A tryptophan on one of the target's strands marked this site, offering a broad ring for packing and an NH for hydrogen bonding amid many charged residues. The target was a nuclear transport factor 2 family protein from Arthrobacter, and the binder a 92-residue minibinder.

Target sequence: MGVHGQIRASELELLASSTRRNGARLRRLLHPEFLEIGRSGRRWTREEMIASLGDEEQRPAPETDEWEFSDLAPHLVLVTYRIQTGTTEDPRHRQSRHTSVWDTSSGQPRLRFHQGTPVLGSSE

Starting binder: SSALERVAARIAALLAELMVLDPKIITIEDKLKAGGVGGEEAARLRARAEELKAKRRKVNKKLAKALRRQRRLENGGNDPDADRPDDPDDVL

The binder initially met the target with its second helix and its C-terminal loop, or tail, which lay against that tryptophan, Trp44. Each trial changed the best design so far, called the reference. All structures, and all judgments of stronger, weaker or unchanged binding, were computed rather than measured.

## Trial 1: Three aromatics and an asparagine

The binder changes were Arg57 to Tyr, Asn60 to Phe, Pro85 to Tyr and Leu92 to Asn. Arg57 and Asn60 had touched target Asp55, the Pro85 backbone had bonded to target Arg42, and Leu92 had rested against target Met49 and His114.

This variant was a weaker predicted binder than the reference and was dropped. It could not be placed reliably on the target, leaving the cause unclear.

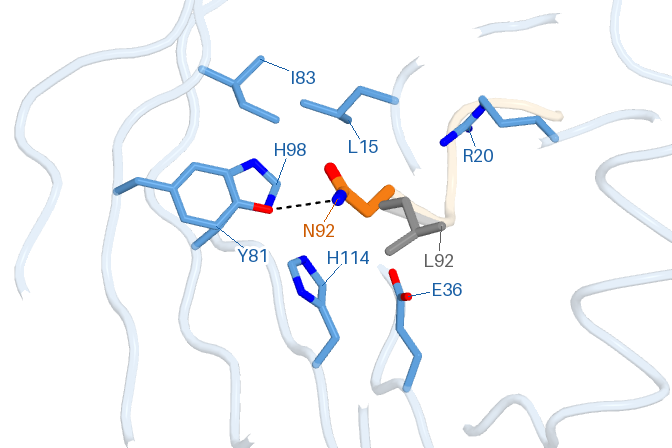
Leu92 to Asn near target Leu15, Glu36 and His114, with the old side chain gray, the new one orange and target residues blue. These views use one predicted model apiece and draw its polar contacts as dashes; some don't hold up in repeat predictions, and the text doesn't count them.

## Trial 2: Two charge reversals

Glu51 to Lys and Glu74 to Arg altered second-helix residues that had no lasting contact with the target.

The binder bearing both outperformed the reference in the predictions and replaced it. Neither new side chain made a steady contact, so the interface did not explain the gain.

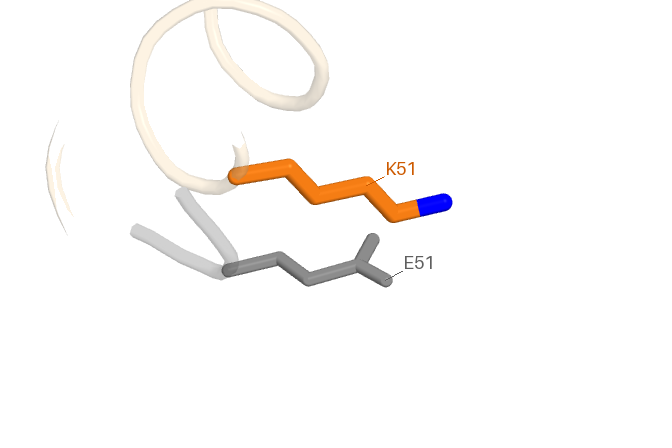
Glu51 to Lys, with no target residue near enough to draw.

## Trial 3: An arginine in the tail

Arg84 to Gln neutralized a side chain that had lain against target Arg42.

Introducing it left predicted affinity about unchanged, and it was not kept. Glutamine rested on the same residue, suggesting that this contact did not need a positive charge.

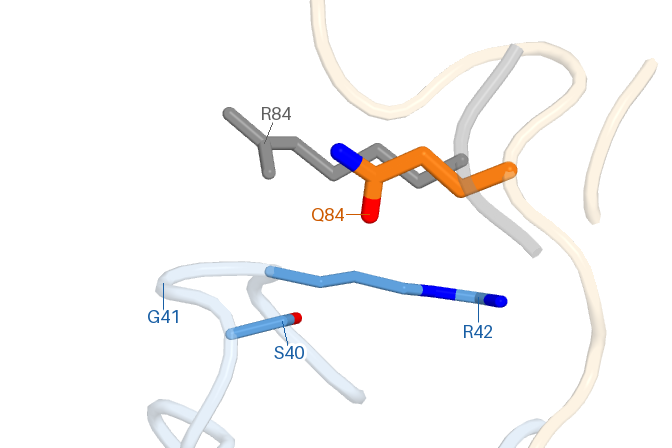
Arg84 to Gln beside target Ser40, Gly41 and Arg42.

## Trial 4: Along the second helix

Arg57 to Lys came with Ala64 to Pro. The arginine had leaned on target Asp55, while the alanine had grazed target Ala51.

Predicted binding deteriorated, so the reference stayed. No dependable pose emerged. Proline lacks the backbone NH that a helix uses for hydrogen bonding, making it a plausible cause, though it was not tested alone.

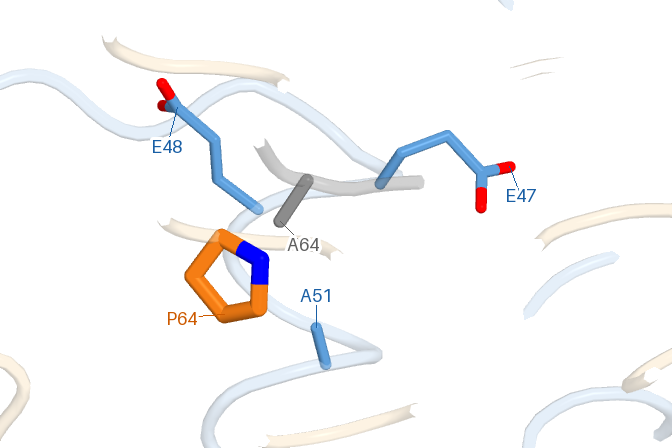
Ala64 to Pro near target Glu47, Glu48 and Ala51.

## Trial 5: From acid to amide

The single change was Asp90 to Gln. The aspartate had nestled against target Gly38, hydrogen bonding to the target's backbone at Arg39 and Ser40 and to its Ser40 and Trp44 side chains.

For a binder taking on this change, the computed result was weaker binding, and Asp90 stayed. The variant had no reliable pose. A short carboxylate can accept hydrogen bonds from several closely spaced donors, an arrangement the longer, neutral glutamine probably could not reproduce.

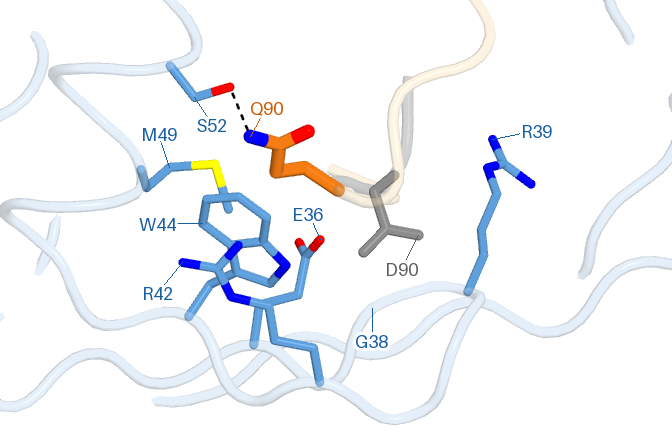
Asp90 to Gln among target Gly38, Arg39 and Trp44.

## Trial 6: Four charged positions

This trial combined Asp22 to Ala, Arg56 to Lys, Arg71 to Lys and Arg84 to Glu. On the target, the old residues had respectively brushed Ala24, brushed Arg21, formed a salt bridge with Glu48 and rested on Arg42.

The variant was a weaker binder in the modelling and was set aside. With four changes and an uncertain placement, no single cause could be identified.

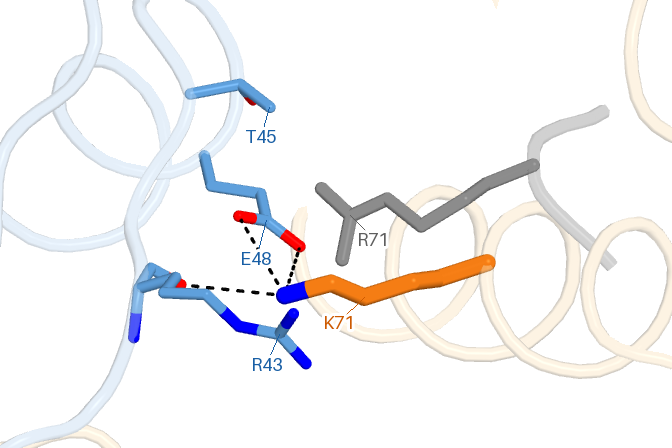
Arg71 to Lys near target Arg43, Thr45 and Glu48.

## Trial 7: Position 56 alone

Arg56 to Asn shortened and neutralized a residue that had only skimmed target Arg21.

The binder bearing it was predicted to outperform the reference by a wide margin and took its place. Asn56 lightly touched target Gly23 and Ala24, but the first helix now engaged: binder Asp22 formed a salt bridge with target Arg27, and binder Ile25 and Ile26 settled on target Ala24. Binder Arg57 left target Asp55. Removing a long, positive side chain probably let the helices approach this arginine-rich patch.

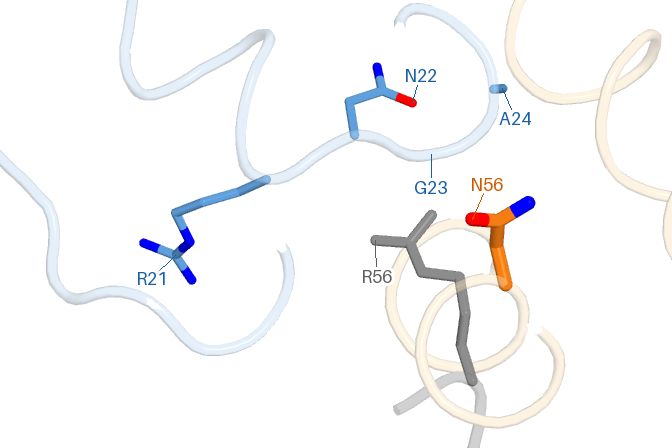
Arg56 to Asn beside target Arg21, Asn22, Gly23 and Ala24.

## Trial 8: A longer acid

Asp89 to Glu extended a residue that had formed a salt bridge with target Arg59 and a backbone hydrogen bond to target Arg39.

Introducing it left expected affinity much the same, and Asp89 remained. The backbone bond survived while the salt bridge vanished, suggesting that the bridge contributed little.

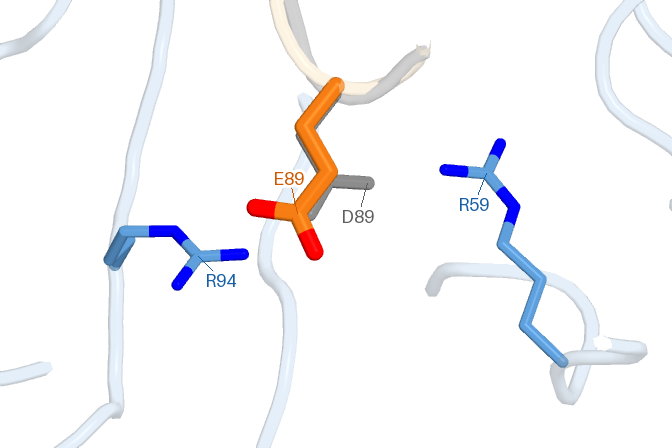
Asp89 to Glu near target Arg59 and Arg94.

## Trial 9: Both helices and the tail

The changes were Glu29 to Asp, Asn60 to Ser, Pro85 to Glu and Val91 to Leu. Glu29 had engaged target Asn22 and Arg25, Asn60 target Arg27 and Ile50, and Pro85 target Arg42. Val91 had sat in a pocket of target Glu36, Trp44, Met49 and Leu53.

Predicted binding improved, and all four entered the reference. The new residues kept those partners except Arg25 and Ile50, while binder Leu18 reached target Arg27 and binder Leu92 reached target Leu14. This added packing may have helped, but no change could be credited individually.

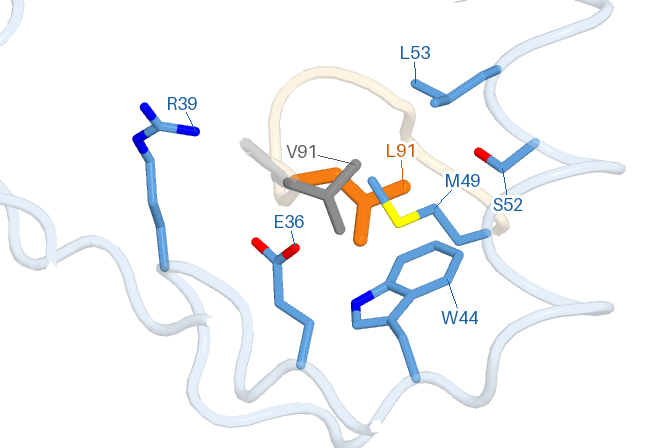
Val91 to Leu among target Glu36, Trp44, Met49 and Leu53.

## Trial 10: Methionine and valine

Ile25 to Met accompanied Asp90 to Val. Ile25 had covered target Ala24, and Asp90 had bonded to target Arg39, Ser40 and Trp44.

Taking on this pair brought a predicted drop in binding, so neither was kept. Met25 touched target Asn22 and Ala24, while Val90 packed against target Trp44, Met49 and Leu53. The new nonpolar contacts apparently could not repay the loss of the aspartate's hydrogen bonds.

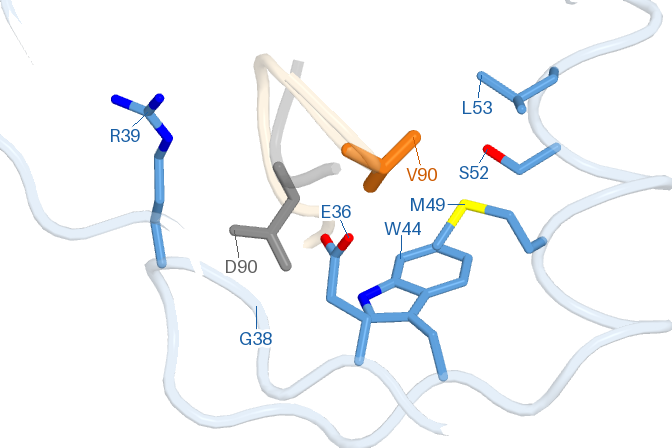
Asp90 to Val near target Arg39, Trp44, Met49 and Leu53.

## Trial 11: Three aspartates and a leucine

Asp29 to Leu, Asp87 to Asn, Asp90 to Ser and Leu91 to Tyr came together. Asp29 had bonded to target Asn22, Asp87 had grazed target Trp44 and Ser52, Asp90 had held its hydrogen-bond network, and Leu91 had filled the pocket.

The variant was a weaker predicted binder and was discarded. The pose shifted: Ser90 bonded to target Arg20 and His98, and Tyr91 lay against target Leu15, Arg59, Pro62 and Ile83. Losing the carboxylate, adding a bulky ring, or both may have displaced the tail.

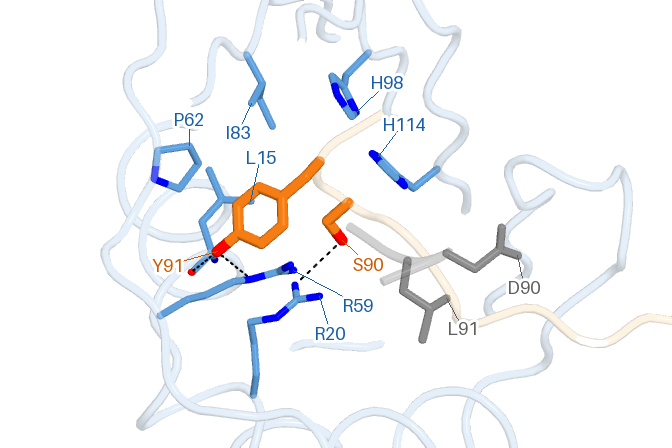
Leu91 to Tyr and Asp90 to Ser near target Leu15, Arg20, Arg59 and His98, with the old binder overlaid on the new pose.

## Trial 12: Two salt bridges

The changes were Asp22 to Glu and Lys61 to Ile. The old residues had paired with target Arg27 and Asp55, respectively.

The binder bearing them was predicted to perform like the reference, which stayed. Glu22 preserved its salt bridge, whereas Ile61 only brushed target Ala51 and Asp55. The lysine's bridge therefore seemed dispensable here.

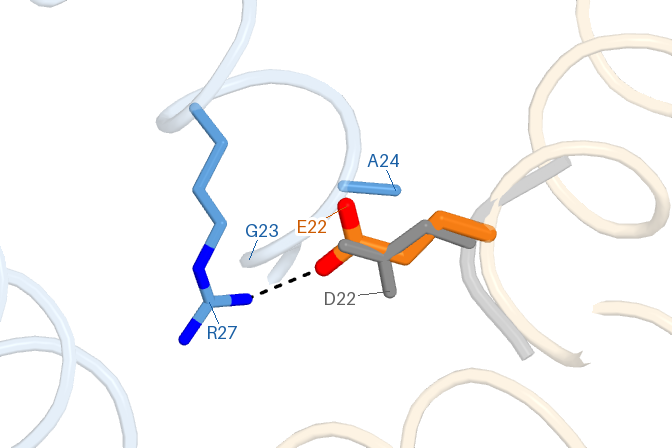
Asp22 to Glu beside target Gly23, Ala24 and Arg27.

## Trial 13: One change in each helix

Leu18 to Asp was paired with Arg57 to Ala. Leu18 had lain along target Arg27, while Arg57 had packed against target Arg21 and Gly54 and bonded to the former's backbone.

Introducing the pair sharply decreased predicted affinity, and it was rejected. Asp18 gained a salt bridge with target Arg27 but sat near the like charge of target Glu47. Ala57 held no steady contact, and binder Asn56 came off target Gly23. Repulsion, lost packing or both probably outweighed the new bridge.

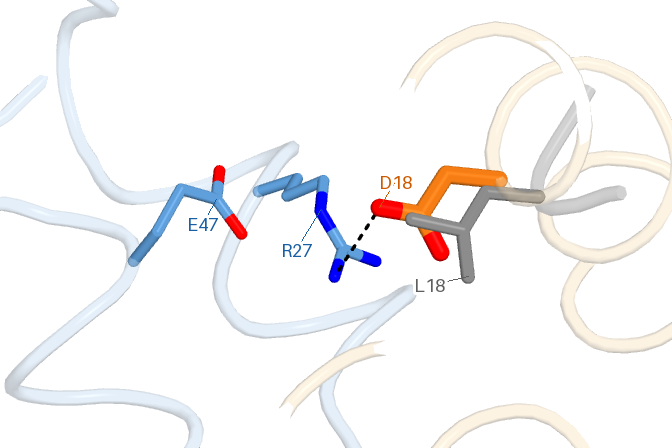
Leu18 to Asp near target Arg27 and Glu47.

## Trial 14: Second helix and tail

This trial made Arg44 to Ala, Asn56 to Asp, Asp87 to Asn and Leu91 to Val. Binder Arg44 had no steady partner, Asn56 had rested on target Gly23, Asp87 had skimmed target Trp44 and Ser52, and Leu91 had occupied the pocket.

Computed binding held steady, and the reference was retained. Asp56 added a salt bridge to target Arg27 and Val91 kept the pocket, but binder Leu92 lost target Leu14 and Leu15. These effects may have been small or have cancelled.

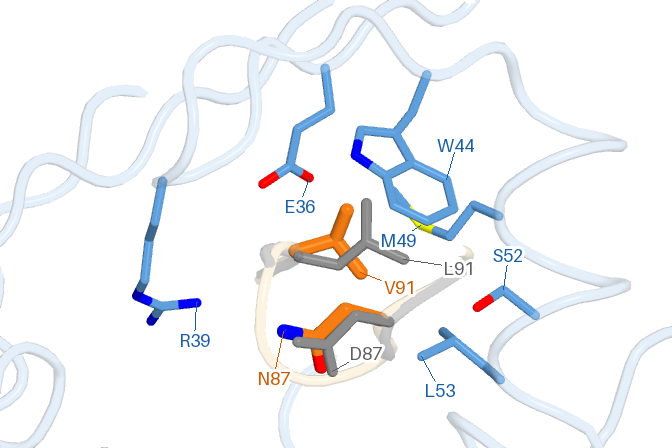
Leu91 to Val and Asp87 to Asn near target Trp44, Met49, Ser52 and Leu53.

## Trial 15: Serine and isoleucine

Asp86 to Ser came with Leu91 to Ile. Asp86 had formed a salt bridge with target Arg42, and Leu91 had touched target Glu36, Trp44, Met49 and Leu53.

Taking on both produced no clear change in modelled binding, so neither was adopted. Ser86 bonded instead to target Ser52 and Asp55, and Ile91 packed where leucine had. The pocket seemed to accept several branched aliphatic shapes.

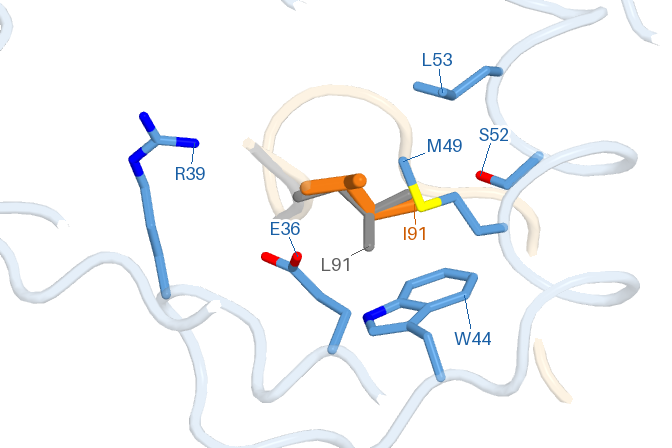
Leu91 to Ile among target Glu36, Trp44, Met49 and Leu53.

## Trial 16: From acid to leucine

Glu85 to Leu altered a residue whose backbone had hydrogen bonded to target Arg42.

The variant was predicted to be an equally effective binder, and Glu85 stayed. Leucine made the same bond, as proline had earlier, so the side chain probably mattered little to this contact.

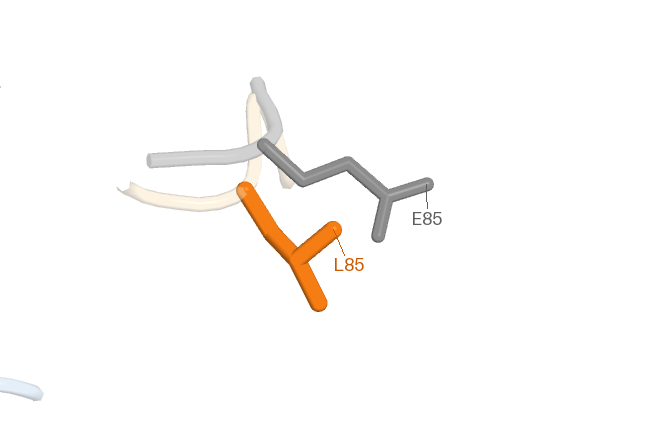
Glu85 to Leu, with no target residue within drawing range.

## Trial 17: A more flexible side chain

Leu67 to Met replaced a residue that had leaned against target Glu47.

The binder bearing methionine performed like the reference in the calculations and was not carried forward. The contact persisted, presumably because both side chains offer a similar nonpolar surface.

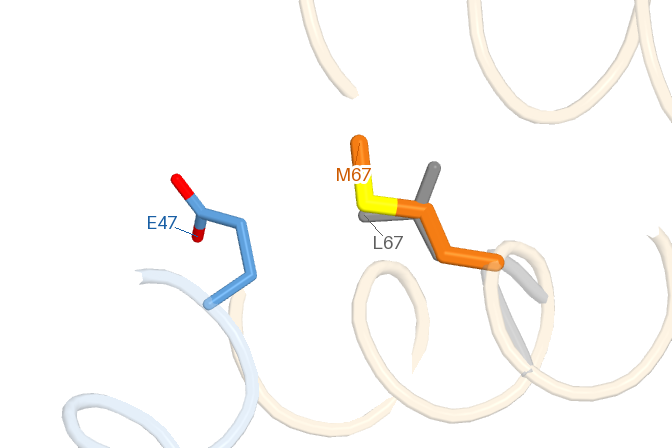
Leu67 to Met beside target Glu47.

## Trial 18: Two aspartates

Asp22 to Met was combined with Asp90 to Gly. Asp22 had touched target Ala24 and paired with target Arg27, while Asp90 had bonded to target Arg39, Ser40 and Trp44.

Introducing both greatly decreased predicted affinity, and the reference stood. No trustworthy pose was found. Removing polar anchors from helix and tail at once was a likely cause, perhaps compounded by glycine's flexibility.

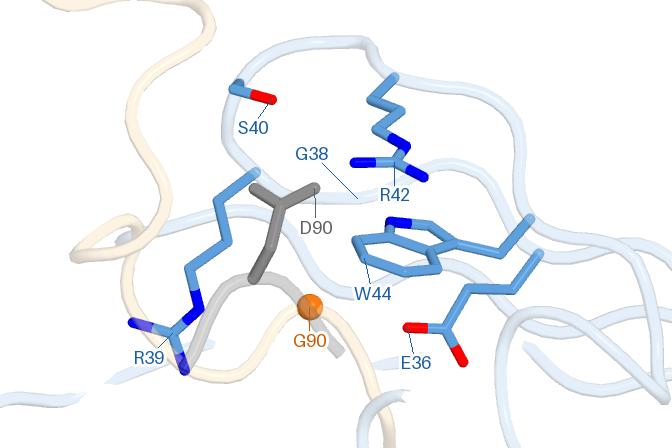
Asp90 to Gly near target Gly38, Arg39, Ser40 and Trp44.

## The resulting design and its lessons

The best design came from trial 9 and was predicted to bind far better than the start. It carried Glu29 to Asp, Glu51 to Lys, Arg56 to Asn, Asn60 to Ser, Glu74 to Arg, Pro85 to Glu and Val91 to Leu.

Final binder: SSALERVAARIAALLAELMVLDPKIITIDDKLKAGGVGGEEAARLRARAEKLKAKNRKVSKKLAKALRRQRRLRNGGNDPDADREDDPDDLL

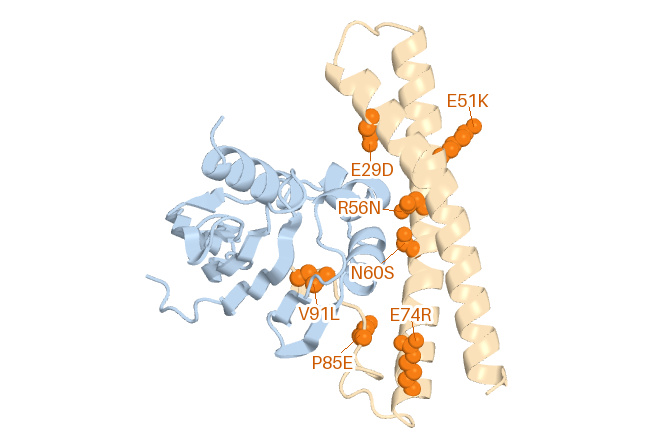
The final complex, with the target pale blue, the binder pale orange and side chains that differ from the start as orange spheres.

In the binder's tail, the predictions favored aspartate at 90, hydrogen bonded to target Arg39, Ser40 and Trp44. Every variant without it fared worse, although only glutamine was tested alone. Position 91 suited leucine, valine or isoleucine against target Trp44, Met49 and Leu53, with binder Leu92 extending the nonpolar contact.

On the helices, the clearest predicted preference was for a short side chain without positive charge at 56. The favored designs also had an acid at 22 facing target Arg27, nonpolar residues at 18, 25 and 26, and arginine at 57, though none of these was tested in isolation. Binder positions 67, 84, 85 and 89 each tolerated a substitution.

The predictions argued against replacing Asp90 or leaving arginine at 56. Less certainly, because they came with other changes, proline within the second helix, a bulky aromatic at 91 and an acid at 18 near target Glu47 also looked worth avoiding.